Designing a minibinder for a DUF2188 domain-containing protein

The target is a DUF2188 domain-containing protein from Rhizobiaceae, and the sequence used here may be a single domain of it.

Target sequence: MTWQIVLNDGSRHEVSGDIHFESVRGSKRICPSPIAASGDILVRAVEQHDIVLESPHGHHYKAAVEMVDGKWRVVGL

The site combines a helical stretch of the target, including Gly39, Asp40, Val43, Val46 and Glu47, with strand residues such as Glu66, Met67 and Trp72. It thus offers hydrophobic side chains alongside acidic ones. The binder is a helical miniprotein of 69 residues.

Starting binder sequence: SIERDARIAAAQSPVVKELMGRGLPATPEEVVERLRGYFKNDRDREPGYELAKAVVIATKRGEARRRRQ

A model of the two together, with the target as the first chain:
């Protein structure tokens, strides 16, 4: 029961982090949240630009991978 | 491969520090120049450059977001 990065080829890859939400006009989106994953997966995620984050409960969120202050983060789109 | 993924993961922090020295590199050629000799193993070199490129893209992405706030 972990967060997953879902890539365009449909593959799922474990990602760890304290993933946060914010409310925007009554809906939830992911606020910038630090993450860790294998470097190969992060490279692929960055190259795609838009990724899907899948929650431990199977919910999908549009997101992108960024780097701030030398740390990988996901952010809601 | 599992071995390649492990090498990339182990290199993430040092590669970030090397690239981010005094500001974002402007071009792929600058990334290669900053990392000259950093990767001593041929198996690490191409994955290292791919990781370095991803770091630059992701950093520019985060910088753009900060400017919008």
């Amino acid at each position: 029961m972990t967060w997953q990065i879902v890539l365009n080829d449909g593959s799922r890859h474990e990602v760890s982090g304290d993933i946060h939400f914010e409310s925007v006009r009554g809906s939830k989106r992911i606020c910038p949240s630090p993450i860790a994953a294998s470097g190969d997966i992060l490279v692929r995620a960055v190259e795609q630009h838009d990724i899907v984050l899948e929650s431990p409960h199977g919910h999908h969120y549009k997101a992108a991978v960024e780097m701030v202050d030398g740390k990988w983060r996901v952010v809601g789109l | 491969s599992i071995e390649r993924d492990a090498r990339i993961a182990a290199a993430q922090s040092p590669v970030v520090k090397e690239l981010m020295g005094r500001g974002l590199p402007a071009t792929p050629e600058e990334v290669v120049e900053r990392l000259r000799g950093y990767f001593k193993n041929d198996r690490d070199r191409e994955p290292g450059y791919e990781l370095a490129k991803a770091v630059v893209i992701a950093t520019k992405r985060g910088e753009a977001r900060r400017r919008r706030q």

None of these binders has been made or assayed, so every structure and every effect on binding is a computed prediction. Each variant is built from, and compared with, the parent sequence, meaning the best design up to that point.

What happens when Ala58, in the binder's third helix, is mutated to His?

Prediction: The mutation is expected to reduce affinity sharply. Ala58 rests against target Glu66, Met67 and Trp72, and its backbone forms a hydrogen bond with that of Met67. With histidine, the binder cannot be placed reliably on the target. Backbones that approach this closely probably leave no room for an imidazole ring.

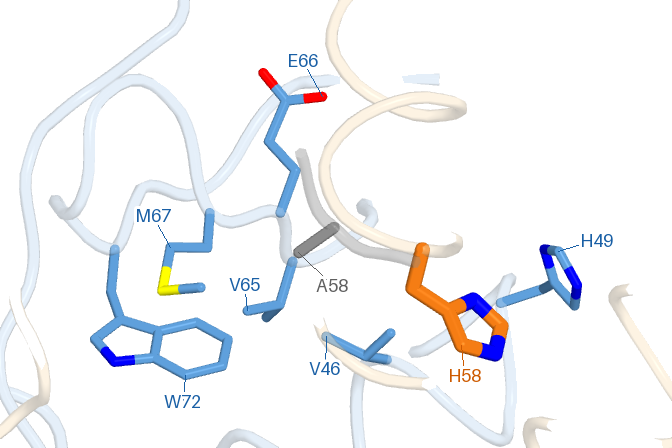
Binder Ala58 to His near target Glu66, Met67 and Trp72, with the old side chain in gray, the new one in orange and target residues in blue. In every panel, a dashed line is a polar contact in that particular model; the text counts only contacts that most of the models share.

How does the binder fare with Ile8 to Phe in the first helix and Val55 to Pro in the third?

Prediction: This variant is predicted to bind much worse. In the parent sequence, Ile8 touches target Gly39, while Val55 lies against target Met67 and Trp72. The variant has no dependable binding geometry. Proline lacks the amide hydrogen that a helix needs and is the likelier culprit, but the two mutations are not separated.

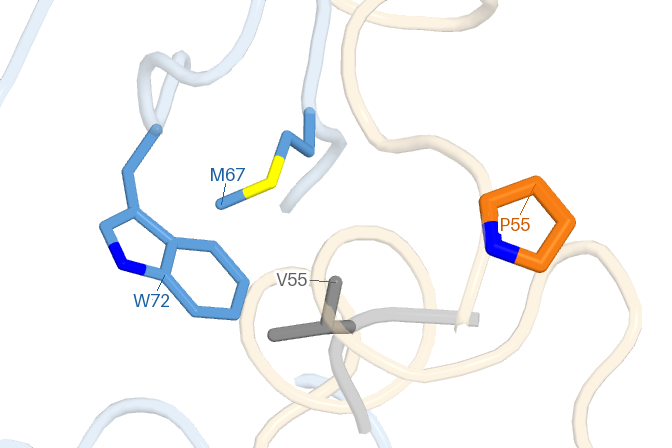
Binder Val55 to Pro, overlaid on the parent pose, with target Met67 and Trp72.

What is the effect of Arg61 to Trp in the binder's third helix?

Prediction: Predicted affinity is lower. Arg61 donates hydrogen bonds to the target backbone at Val46 and Val65 and lies along His49 and Glu66. No clear pose emerges with tryptophan, whose rigid ring and single side-chain donor presumably cannot bridge those two parts of the target.

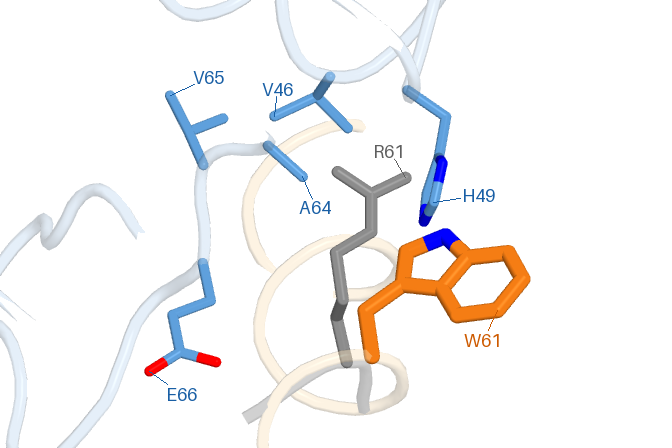
Binder Arg61 to Trp, with target Val46, His49, Val65 and Glu66.

Suppose the mutation is binder Ala58 to Phe. What follows?

Prediction: The change is predicted to be strongly deleterious. Alanine's fit against target Glu66, Met67 and Trp72 gives way to an uncertain placement. Phenylalanine is chemically a good partner for methionine and tryptophan, so the result suggests that the obstacle is space.

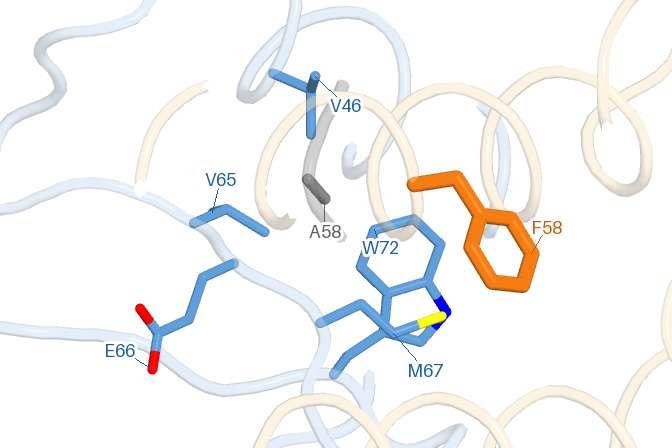
Binder Ala58 to Phe, overlaid on the parent pose, with target Glu66, Met67 and Trp72.

What comes of pairing Glu50 to Asp with Ala58 to Val, both in the binder's third helix?

Prediction: Predicted affinity is far lower. Glu50 sits near another negative charge, target Glu47, and aspartate shortens the side chain without removing its charge. Valine adds a branch where Ala58 meets target Met67 and Trp72. Crowding is plausible, but the variant has no trustworthy pose, and this pair alone cannot assign the blame.

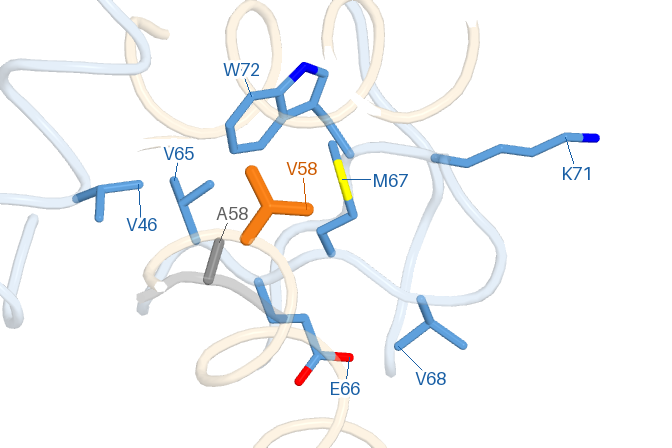
Binder Ala58 to Val, overlaid on the parent pose, with target Glu66, Met67, Val68 and Trp72.

How do Ile8 to Trp and Ala54 to Leu affect the binder together?

Prediction: The pair is expected to reduce affinity. Ile8 contacts target Gly39, and Ala54, in the third helix, sits against target Val43 and Val46. Once both are enlarged, the binding arrangement is unresolved. Either side chain could be holding the binder away from the target's helix.

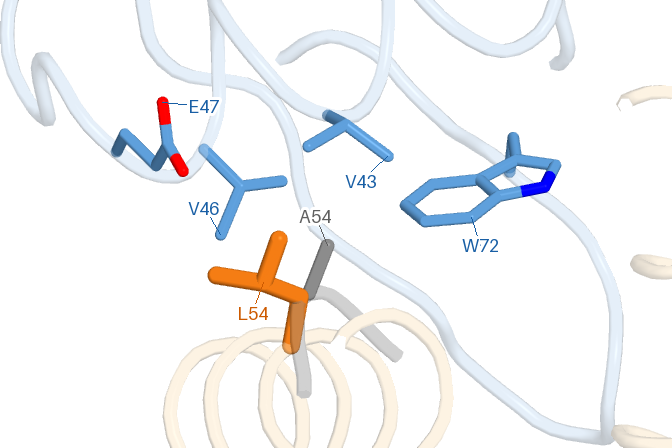
Binder Ala54 to Leu, with target Val43, Val46, Glu47 and Trp72.

What does binder Ala58 to Val do on its own?

Prediction: The variant is predicted to bind far worse. No reliable complex forms to replace alanine's packing and its backbone hydrogen bond to target Met67. Valine is therefore enough to account for the earlier result with Glu50 to Asp. Even two extra methyl groups seem too much here, and valine's weaker helix preference may add to the cost.

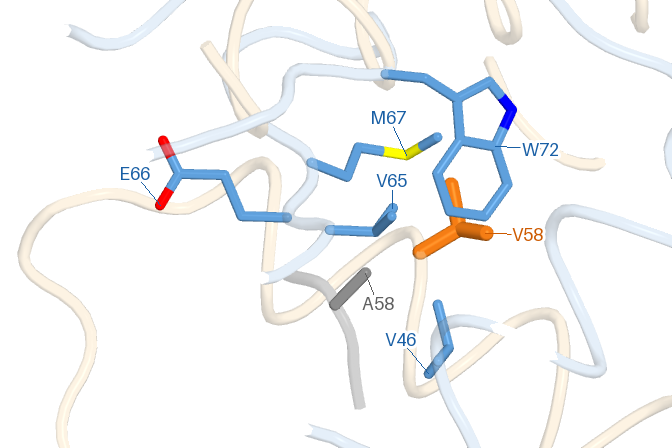
Binder Ala58 to Val, superimposed on the parent pose, with target Val46, Glu66, Met67 and Trp72.

What results from binder Ala54 to Ser?

Prediction: The mutation is predicted to be neutral, and it is not carried forward. Serine contacts target Val43 and Val46 just as alanine does, apparently being small enough to fit despite its polar hydroxyl. Binder Glu50 also ceases to lie near target Glu47, with no evident net benefit.

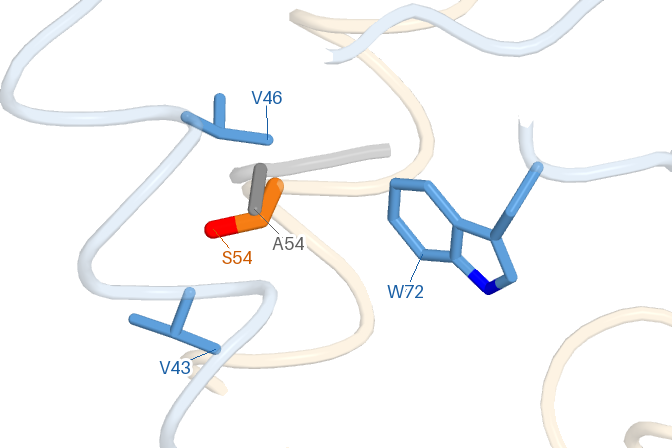
Binder Ala54 to Ser, with target Val43, Val46 and Trp72.

How does binder Arg61 to Leu compare with the parent sequence?

Prediction: It is predicted to bind worse. A leucine side chain cannot make arginine's hydrogen bonds to the backbone of target Val46 and Val65, and the binder's position becomes uncertain. Together with the tryptophan result, this suggests that nonpolar contact cannot stand in for the guanidinium group.

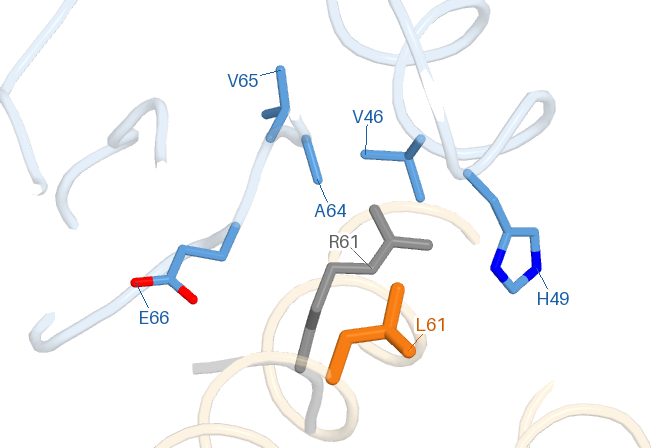
Binder Arg61 to Leu, with target Val46, His49, Val65 and Glu66.

What about Lys53 to Tyr, also in the binder's third helix?

Prediction: This mutation is predicted to be deleterious. Lys53 has no lasting contact with the target, yet the tyrosine variant lacks a well-defined pose. The contacts do not explain the result, although losing a positive charge near an acidic site might contribute.

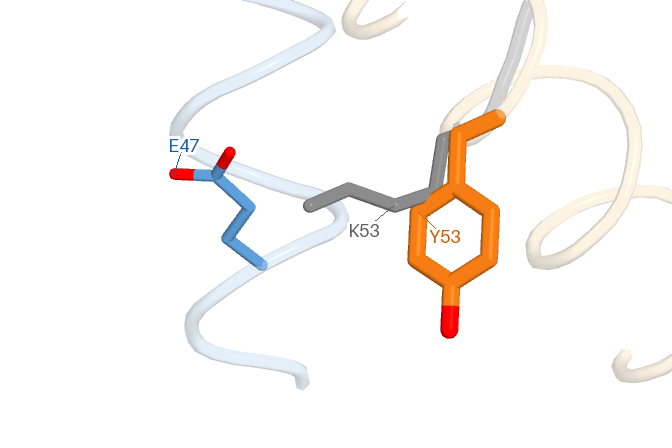
Binder Lys53 to Tyr, with target Glu47.

What happens if the binder takes both Lys53 to Ala and Ala58 to Gly?

Prediction: The combination is expected to reduce affinity greatly. Glycine removes the methyl group that Ala58 sets against target Met67 and Trp72, and no convincing complex remains. Lost packing and a more flexible helix are reasonable explanations. Lys53 makes no persistent contact, but its replacement may share the responsibility.

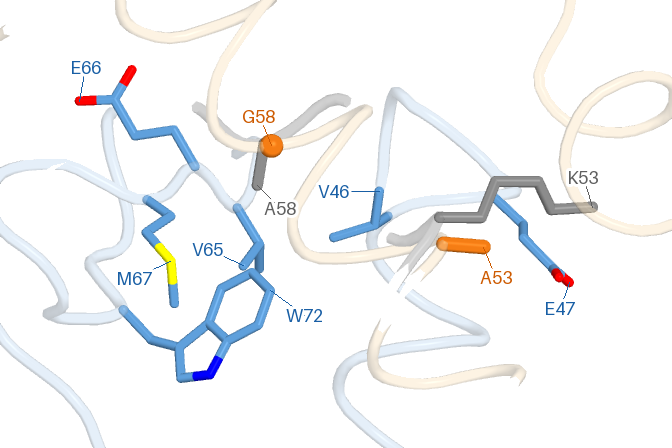
Binder Ala58 to Gly and Lys53 to Ala, with target Glu47, Glu66, Met67 and Trp72.

What is the effect of Ser13 to Ala in the binder's first helix?

Prediction: Predicted affinity is much higher, and this variant becomes the parent sequence. Ser13 has no consistent partner on the target, whereas Ala13 nestles against Met67. Dropping the hydroxyl probably gives that methionine a more fully nonpolar surrounding, and alanine may also steady the helix.

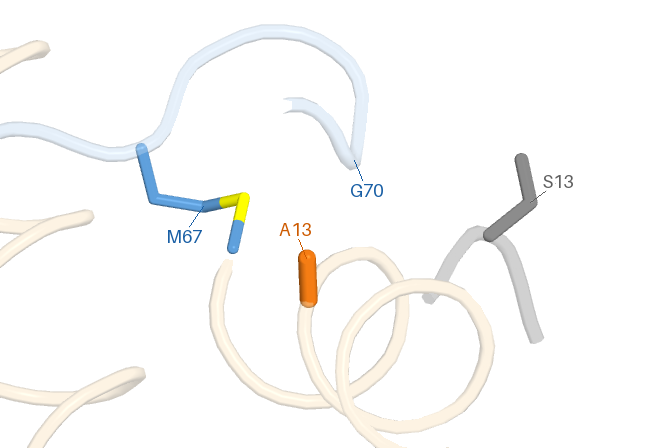
Binder Ser13 to Ala, with the earlier binder overlaid on the variant's pose, beside target Met67 and Gly70.

With Ala13 in place, what does Pro47 to Arg in the binder's third helix do?

Prediction: It is expected to enhance affinity, and it joins the parent sequence. Pro47 does not regularly touch the target, but Arg47 forms a salt bridge with Asp40, the likely source of the gain. Elsewhere, binder Thr59 comes into contact with target Met67, and binder Glu50 now lies near target Asp40 instead of Glu47, trading one like-charged neighbor for another.

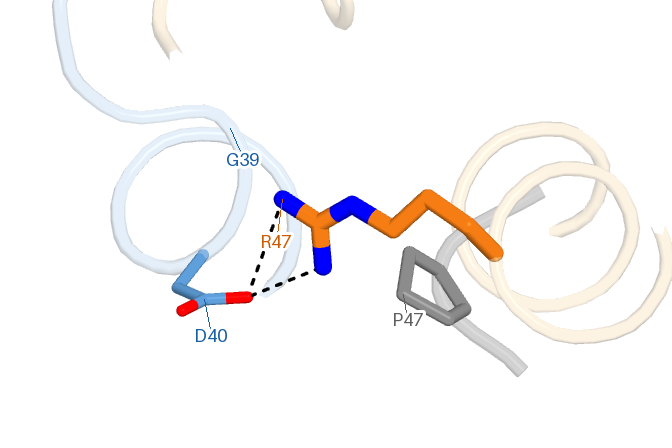
Binder Pro47 to Arg, with target Gly39 and Asp40.

How does the binder respond to Arg65 to Val, toward the end of the third helix?

Prediction: Predicted affinity is lower, so Arg65 stays. The arginine forms a salt bridge with target Glu66 and leans on Pro32 and Val75, while valine only grazes Glu66. Losing those contacts seems to outweigh relief from two like-charge pairings, binder Arg65 with target Arg73 and binder Glu50 with target Asp40.

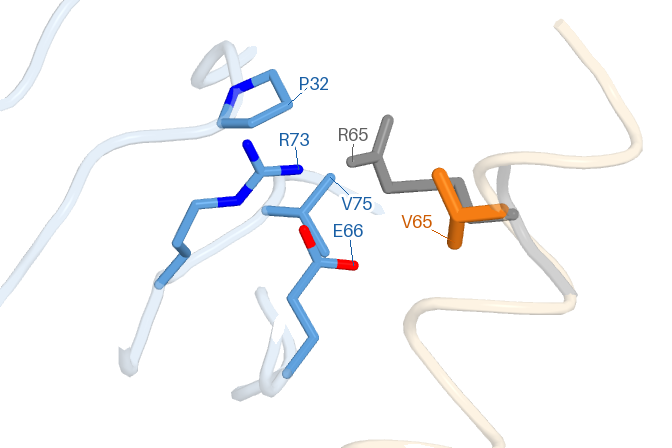
Binder Arg65 to Val, with target Pro32, Glu66, Arg73 and Val75.

What follows from Ala54 to Leu as a single mutation in the current parent sequence?

Prediction: The variant is predicted to bind much worse. Alanine fits against target Val43 and Val46, but leucine leaves the binder without a reliable placement. Although it matches the valines in hydrophobicity, it is probably too large for the gap between the helices.

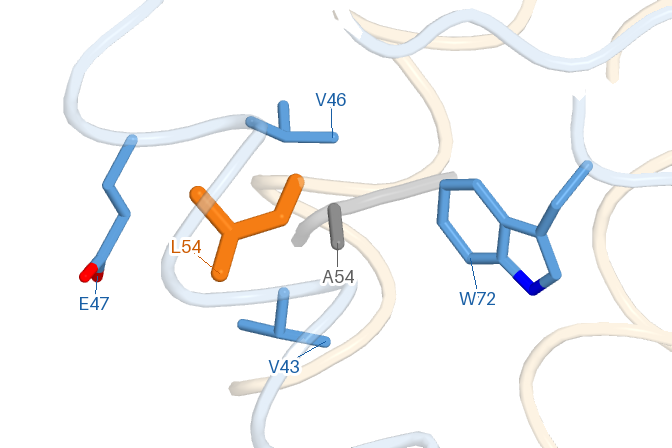
Binder Ala54 to Leu, beside target Val43, Val46, Glu47 and Trp72.

What comes of combining Glu50 to Arg and Gly62 to Arg in the binder's third helix?

Prediction: The pair is predicted to be beneficial, and both mutations enter the parent sequence. Arg50 turns a like-charge encounter with target Asp40 into a salt bridge. Gly62 makes only glancing contact with target Glu66, Met67 and Val68, whereas Arg62 lies against Glu66 and Val68. Binder Val55 and Arg65 gain packing with target Met67 and Glu66, respectively, while binder Thr59 loses its contact with Met67. Both arginines plausibly suit this acidic surface, but neither can be credited separately.

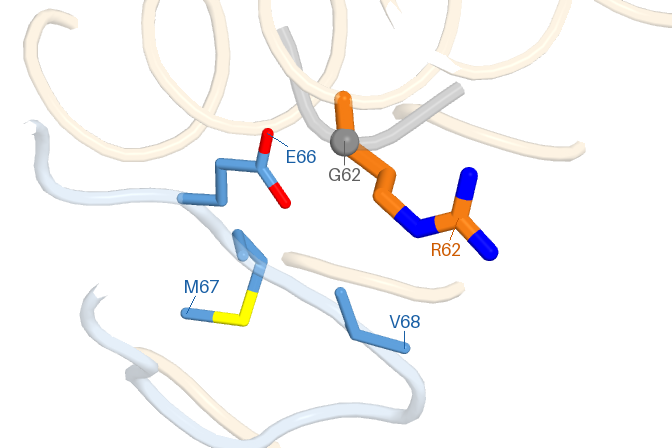
Binder Gly62 to Arg, with target Glu66, Met67 and Val68.

How does binder Ala54 to Val fare in this background?

Prediction: The mutation is expected to reduce affinity substantially and is not kept. Valine still contacts target Val43 and Val46, but binder Asp5 loses its hydrogen bond to the backbone of target Gly39, and binder Leu51 no longer rests on that glycine. The branched side chain may wedge the helices apart, keeping its own contacts at the expense of others.

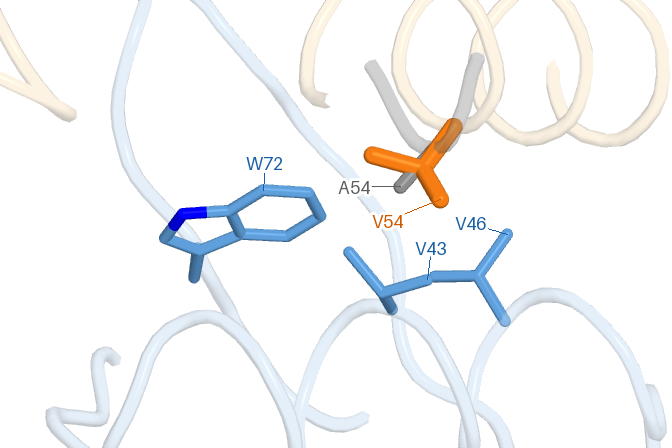
Binder Ala54 to Val, with target Val43, Val46 and Trp72.

What is the effect of Tyr49 to Phe in the binder's third helix?

Prediction: Predicted affinity is essentially unchanged, and the parent sequence keeps Tyr49. Neither ring maintains contact with the target, so the hydroxyl appears to matter little to the interface.

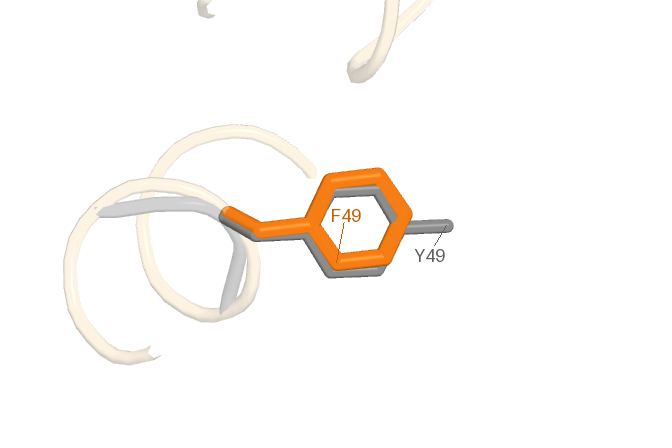
Binder Tyr49 to Phe, with no target residue near enough to be drawn.

The best design overall carries Ser13 to Ala, Pro47 to Arg, Glu50 to Arg and Gly62 to Arg. It is predicted to bind far better than the starting binder, and its interface is modelled with confidence.

Final binder sequence: SIERDARIAAAQAPVVKELMGRGLPATPEEVVERLRGYFKNDRDRERGYRLAKAVVIATKRREARRRRQ

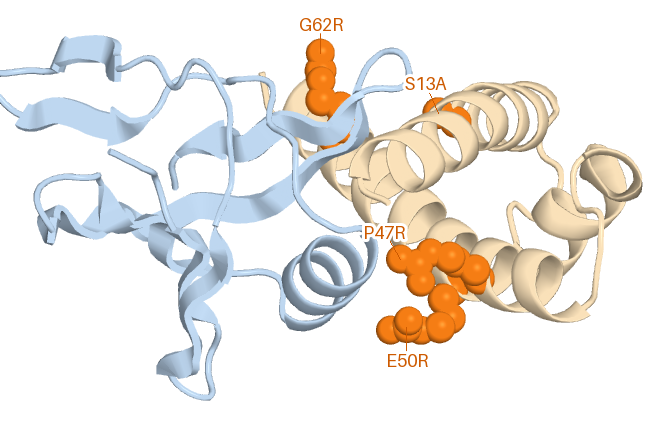
The whole final complex, with the target in pale blue, the binder in pale orange and the side chains that differ from the start as orange spheres.

Against this target, the predictions favor a closely fitting third helix with small side chains at the center of the interface. Binder position 58 does best with alanine, which sits against target Val46, Glu66, Met67 and Trp72 and allows the backbone hydrogen bond to Met67. Position 54 takes alanine or serine against target Val43 and Val46. Binder Leu51, Val55 and Ile57 supply the surrounding hydrophobic contacts. From the first helix, Ala13 against target Met67 brings a large predicted gain, while Ala9 meets target Trp72 and Asp5 hydrogen bonds to target Gly39.

Around that center, the predictions favor arginine. Binder Arg47 and Arg50 pair with target Asp40, Arg61 reaches the target backbone at Val46 and Val65, Arg62 lies on target Glu66 and Val68, and Arg65 pairs with Glu66. The predictions argue against bulky or branched residues at binder positions 54 and 58, hydrophobic replacements for Arg61 or Arg65, and tyrosine in place of Lys53. Proline at 55 and glycine at 58 also look unfavorable, though each is seen only alongside another mutation.